A lone arginine follows a run of leucine and methionine side chains on one helix of the target, placing a positive charge beside a greasy surface. That helix, with neighbouring strands and loops, forms the site on an AsnC/Lrp ligand binding domain-containing transcription regulator from Candidatus Lokiarchaeota. All structures and outcomes here are computer predictions, not measurements of binding.

Target sequence: MEKIKMSTQDKVVAFILLVTDSVATQQIFHDVKKMDKVKEAHMIYGDYDLIIKVELNNLQEMTAFMMQLRKDFAVKKSSTLITLSEGNSS

Starting binder, a 90-residue minibinder: SLLERIKRDQEEVDFLVEFFDALKRFFKRVVNDKSLSKEERRAYLIQIASALESVISVVKGLLKKNPGNKEFEKDIKEMEEALEKTKKAQ

Predicted complex (target, then binder):
Amino acid sequence: MEKIKMSTQDKVVAFILLVTDSVATQQIFHDVKKMDKVKEAHMIYGDYDLIIKVELNNLQEMTAFMMQLRKDFAVKKSSTLITLSEGNSS
Amino acid sequence: SLLERIKRDQEEVDFLVEFFDALKRFFKRVVNDKSLSKEERRAYLIQIASALESVISVVKGLLKKNPGNKEFEKDIKEMEEALEKTKKAQ
Repeated sequence: MEKIKMSTQDKVVAFILLVTDSVATQQIFHDVKKMDKVKEAHMIYGDYDLIIKVELNNLQEMTAFMMQLRKDFAVKKSSTLITLSEGNSS
Repeated sequence: SLLERIKRDQEEVDFLVEFFDALKRFFKRVVNDKSLSKEERRAYLIQIASALESVISVVKGLLKKNPGNKEFEKDIKEMEEALEKTKKAQ
């Protein structure tokens, strides 16, 4: 019981880079900030248009979250960076 | 139209393959990170396996809507191989 409490109780934190339609980027930015699981969102320059920080109960929930992003916002591409440690500063 | 639906399903699978690629990178990091305890590593591997099962389930559903799609079949086989590898590493 005690041996695995640390990993089974921790939330999963990830950063997701998104490519959006250029005409929709600002609207998508404002809308994703309202999602409960999205803790940060930023419009960015480069190969991606947005970066979001998400916090989920477990990694399994990420699949449904990715599908929700695709369905609700028609995002074109993503790159997901899953954090390994506590998901905060070192 | 039918062509639009087929294209949309292909794009959804491609989007999920991007997340699958992120899961593979995370797996490599988890198995190679010497700073993780055995219990921490096992917990991450369990979460990766659960996420893979979710992705596989979704892509299998899309294959059912697009029977005979060889690219989806190949993607599913790769995902199932990664799932078995992740379970064995636990």

The binder meets the site with its first two helices. Each mutant is built on, and compared with, the best design so far, called the template.

What happens when the binder takes Ala22Phe in helix 1 and Gln47Leu in helix 2?

Prediction: The mutant ranks far worse, with no reliable bound structure. Ala22 lies against target Thr80, where a ring may not fit. Gln47 touches target Asn58 and Leu59 and hydrogen bonds to the Leu59 backbone, which a leucine side chain cannot do. Either substitution could be responsible.

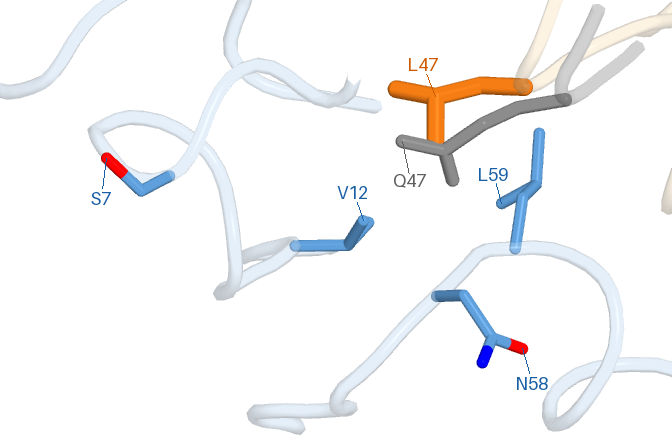
Gln47Leu near target Asn58 and Leu59, with the old side chain gray, the new one orange and target residues blue. Throughout, dashed lines are the polar contacts of just the one model drawn; only those that persist from model to model count as bonds in the text.

How does the binder fare with Ala22Val and, in helix 2, Glu39Asp?

Prediction: The modelled interaction gets weaker. Val22 reaches target Ile82 as well as Thr80, and Asp39 touches target Ile4, whereas Glu39 has no lasting partner. The added contacts do not explain the decline, though branched valine may crowd the strand.

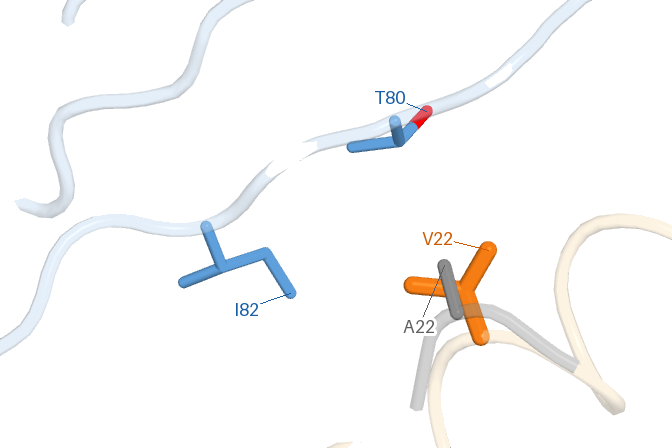
Ala22Val beside target Thr80 and Ile82.

What does Phe19Tyr do in binder helix 1?

Prediction: It is tolerated, leaving the rank about the same. The ring still rests on target Met62, Thr63 and Met66, and its hydroxyl adds hydrogen bonding to Thr63. Binder Ser54 and Val55 lose their packing on that threonine, perhaps offsetting the gain. The template is unchanged.

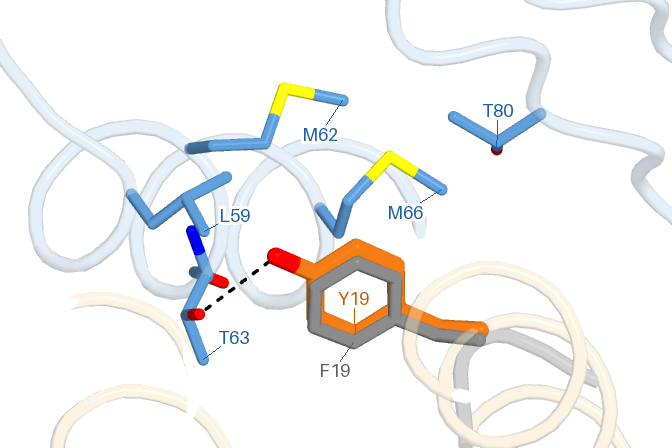
Phe19Tyr among target Met62, Thr63 and Met66.

What is the effect of Asp33Ala in the binder loop after helix 1?

Prediction: It is predicted to strengthen binding, and the mutant becomes the template. Both side chains only graze target Leu84, while binder Ala51 gains a backbone hydrogen bond to target Thr63. Removing a charge near a leucine may help, but the local contacts offer no clear explanation.

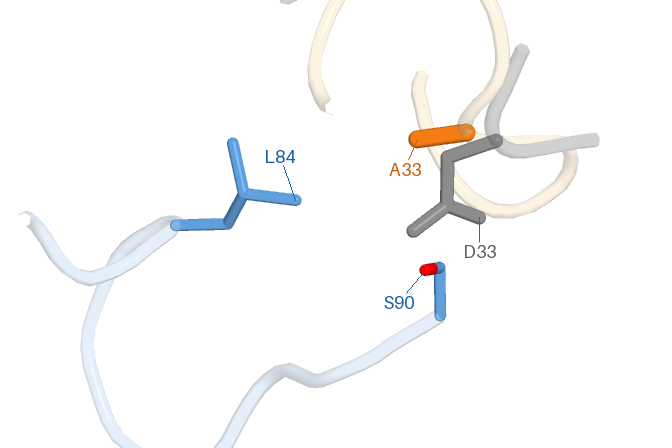
Asp33Ala near target Leu84.

How do Glu18Gln in binder helix 1 and Ala51Val in helix 2 compare with this template?

Prediction: The pair ranks worse. Gln18 keeps the contact with target Lys77 and the hydrogen bond to the Ser78 backbone, but gives up a charge that complements the lysine. Val51 stays on target Leu59 yet loses the backbone bond to Thr63, and binder Gln47 leaves target Asn58. Lost charge or added bulk could account for this.

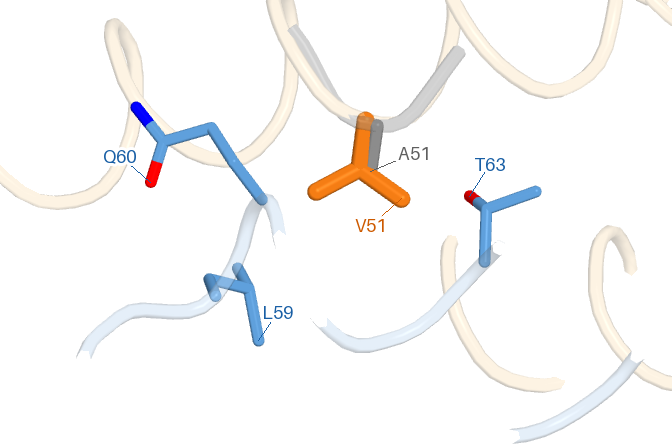
Ala51Val beside target Leu59, Gln60 and Thr63.

What follows from Arg29Leu in binder helix 1?

Prediction: The rank is essentially unchanged, so Arg29 stays. Either side chain lies against target Leu84, suggesting that arginine's hydrocarbon stem serves as well as leucine here.

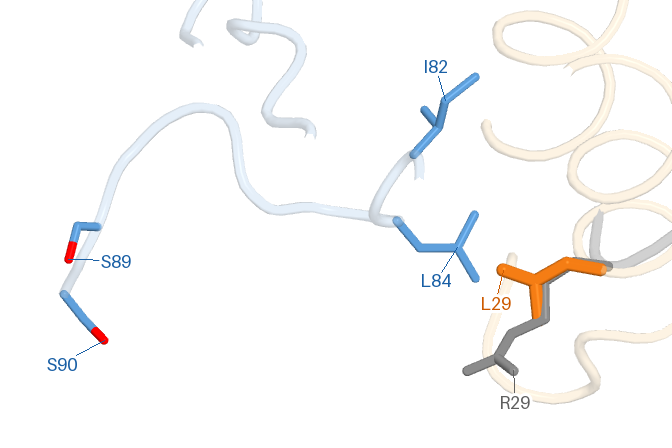
Arg29Leu near target Ile82 and Leu84.

What happens with Phe15Tyr and Phe26Met, both in binder helix 1?

Prediction: The mutant is predicted to bind much more weakly. Phe15 nestles among target Met66, Arg70, Val75, Lys77 and Ser78. Tyrosine hydrogen bonds to the Met66 backbone but loses Val75 and Lys77, so its hydroxyl may displace the ring. Met26 retains target Leu59, Ile82 and Leu84, though without a rigid aromatic face. Binder Ala51 also loses its bond to target Thr63, and the blame cannot be apportioned.

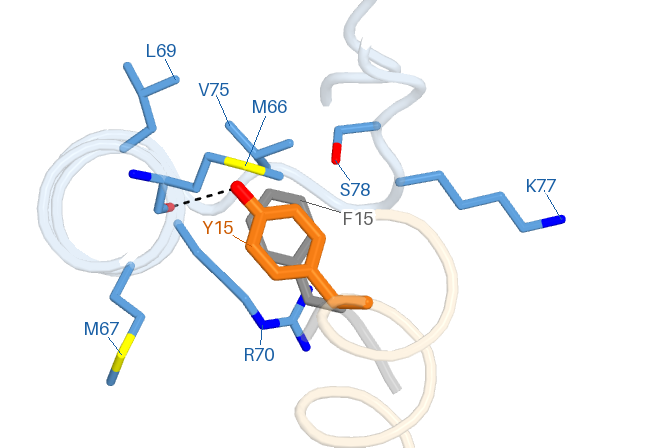
Phe15Tyr among target Met66, Arg70, Val75, Lys77 and Ser78.

How does the binder respond to Leu23Tyr in helix 1 with Ala33Ile in the loop?

Prediction: Together they are predicted to be damaging. Tyr23 keeps leucine's contact with target Leu59, reaches Ile82 and hydrogen bonds to Thr63, while Ile33 settles against Leu84. However, binder Gln47 loses target Asn58, and binder Ala51 its bond to Thr63. The extra bulk may unseat helix 2.

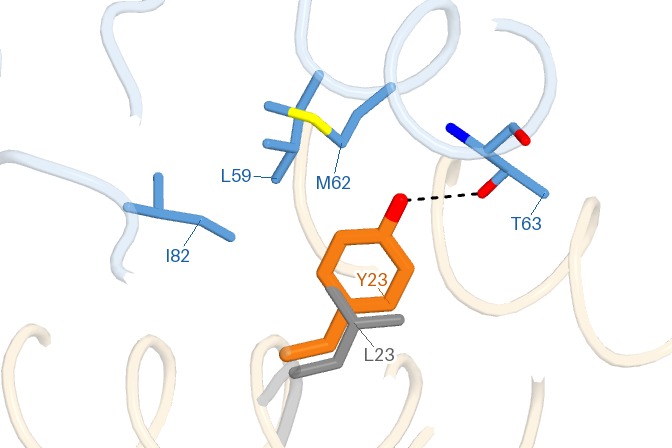
Leu23Tyr near target Leu59, Thr63 and Ile82.

What does Arg25Lys do in binder helix 1?

Prediction: It makes no appreciable difference, and Arg25 is retained. Arginine only brushes target Ser79 and Thr80, and lysine finds no consistent partner, so there seems little to lose in this template.

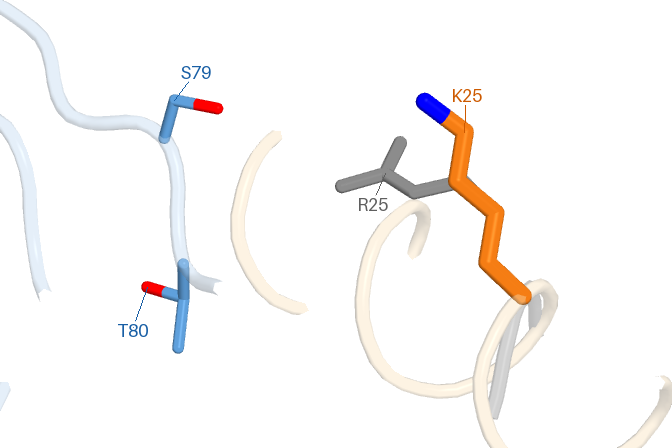
Arg25Lys near target Ser79 and Thr80.

What happens when Phe19Tyr is paired with Ala22Gly in the binder?

Prediction: The modelled interaction gets stronger, and both substitutions enter the template. Gly22 withdraws from target Thr80, which Tyr19 now reaches while hydrogen bonding to Thr63. Binder Arg25 forms hydrogen bonds to target Ser79 and the Thr80 backbone, and binder Ser50 to target Gln60, although binder Phe15 and Ala51 shed some contacts. Phe19Tyr alone was neutral earlier, so glycine or the combination probably helps, perhaps by making room beside the strand.

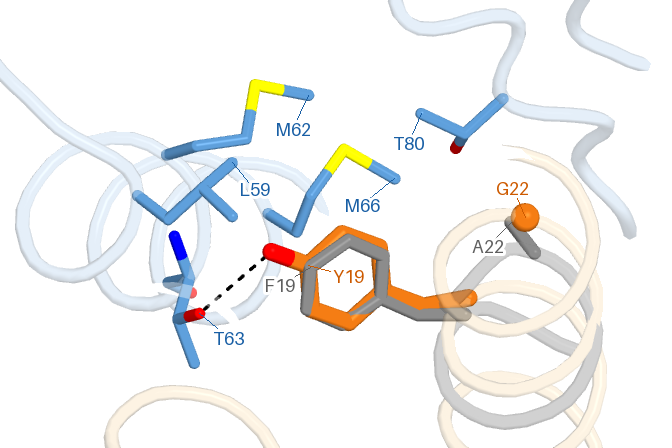
Phe19Tyr and Ala22Gly near target Met62, Thr63, Met66 and Thr80.

How do Leu16Ile and Gly22Leu, both in binder helix 1, affect the design?

Prediction: It ranks far worse, and no dependable pose emerges. Leu16 lies on target Met67, a fit that isoleucine's different branching could disturb. Leu22 puts bulk where glycine just skims target Thr80 and Ile82. Crowding would match the phenylalanine and valine results at position 22, although each came with a second substitution.

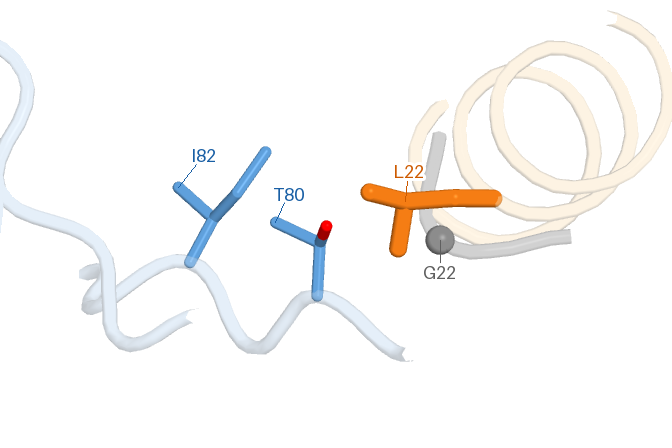
Gly22Leu beside target Thr80 and Ile82.

What is the effect of Ser50Gly in binder helix 2?

Prediction: It is predicted to weaken binding. Serine touches and hydrogen bonds to target Gln60, which glycine hardly reaches. Binder Ala51 and Ser54 regain contacts along the target helix, apparently too little to compensate. Glycine may also make the binder helix less stable.

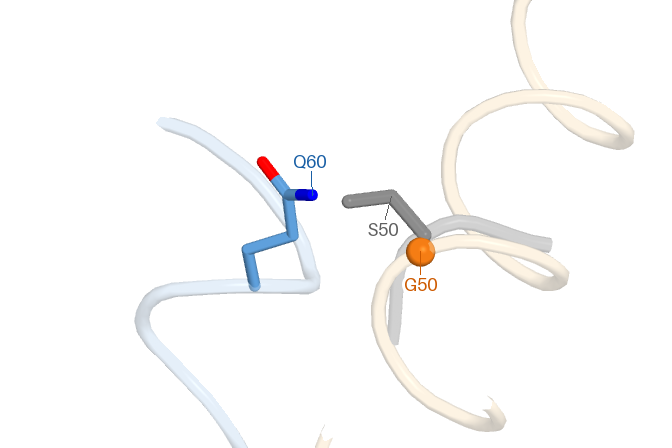
Ser50Gly beside target Gln60.

What if Ser50Gly is combined with Glu12Asp in binder helix 1?

Prediction: This mutant ranks better and becomes the template, carrying both substitutions. Glu12 only grazes target Arg70, whereas the shorter Asp12 forms a salt bridge with it and touches Met67. Binder Phe15 gains target Lys76 and Lys77, and binder Leu23 gains target Leu59, although Tyr19 lets go of target Thr63 and Gly50 still barely meets Gln60. Since Ser50Gly alone ranks worse, the benefit points to Asp12, plausibly through a better placed charge.

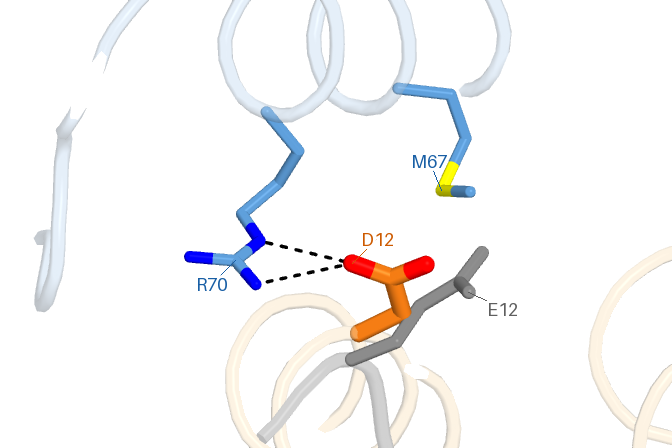
Glu12Asp beside target Met67 and Arg70.

What does Gln47Met do in binder helix 2?

Prediction: It is tolerated without improving the rank, so Gln47 remains. Methionine trades the target Asn58 contact and the Leu59 backbone hydrogen bond for packing on Val12 and Leu59, while binder Phe26 loses Leu59. Nonpolar contact appears able to replace the polar one.

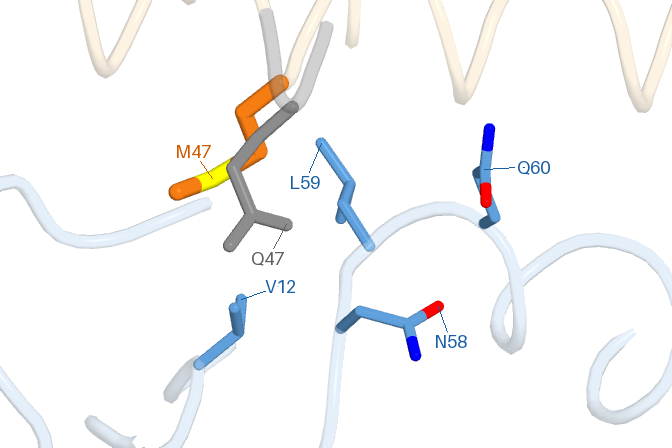
Gln47Met near target Val12, Asn58 and Leu59.

How does the binder fare with Tyr19Lys in helix 1 and Ser37Asp in the loop?

Prediction: It ranks far worse, with no trustworthy complex. Tyr19 covers target Met62, Met66 and Thr80, and lysine would bring a charge into this largely nonpolar patch. Ser37 has no regular target contact, making Lys19 the likelier cause, though neither is tested alone.

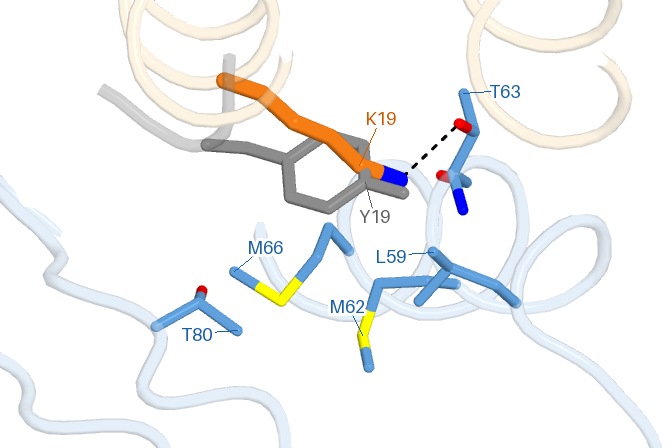
Tyr19Lys among target Met62, Met66 and Thr80.

What happens with Gly50Ala and Ala51Leu in binder helix 2?

Prediction: The modelled interaction gets much weaker. Ala50, like glycine, scarcely touches target Gln60. Leu51 extends beyond target Leu59 to Gln60 and Met62, but binder Phe15 loses target Lys76 and Lys77, and binder Leu23 loses Leu59. As with valine, a larger residue at 51 may push the binder out of position.

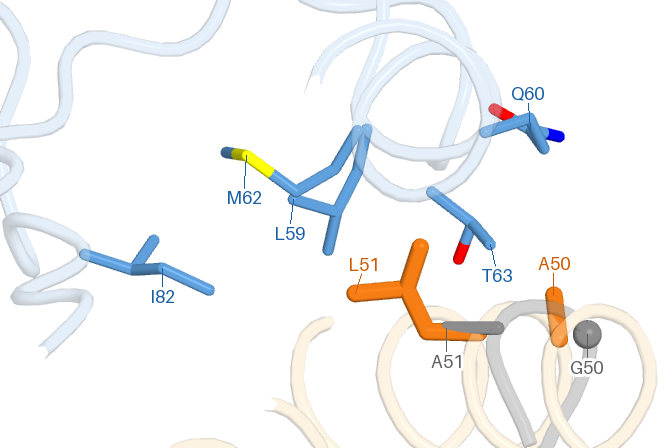
Ala51Leu and Gly50Ala near target Leu59, Gln60 and Met62.

The best design overall carries Glu12Asp, Phe19Tyr, Ala22Gly, Asp33Ala and Ser50Gly. It ranks far better than the starting binder, and its interface is predicted with confidence.

Final sequence: SLLERIKRDQEDVDFLVEYFDGLKRFFKRVVNAKSLSKEERRAYLIQIAGALESVISVVKGLLKKNPGNKEFEKDIKEMEEALEKTKKAQ

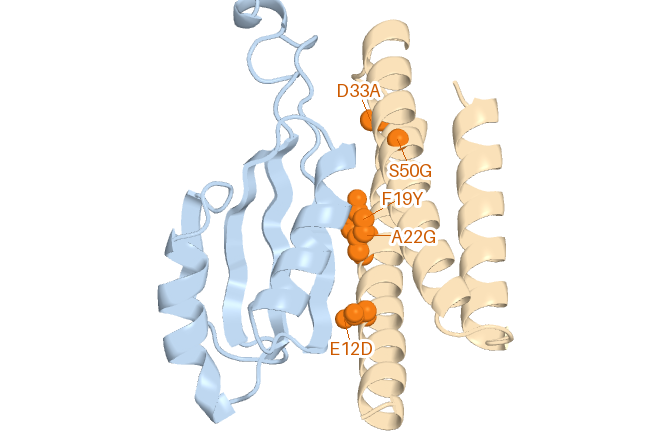
The final complex, with the target pale blue, the binder pale orange and side chains that differ from the start as orange spheres.

The predictions favor a binder that lays aromatic rings along this target's nonpolar surface: Phe15 between target Met66, Arg70 and Val75, tyrosine or phenylalanine at 19 over the methionines, and Phe26 against Leu59, Ile82 and Leu84. Binder Leu16 and Leu23 fill in beside them. Acidic side chains suit the charged edge, with binder Glu11 and especially Asp12 facing target Arg70, and Glu18 facing target Lys77. Binder Arg25 adds hydrogen bonds to the strand, while position 47 accepts glutamine or methionine and position 29 arginine or leucine.

The models also favor small residues at close approaches, namely glycine at binder position 22 and alanine at 51, and they prefer alanine to aspartate at 33. Glycine at 50 is carried along, but serine ranks better in the direct comparison. The changes to avoid, inferred from paired substitutions, are bulk at 22, 23 or 51, a hydroxyl on the ring at 15 and a positive charge at 19.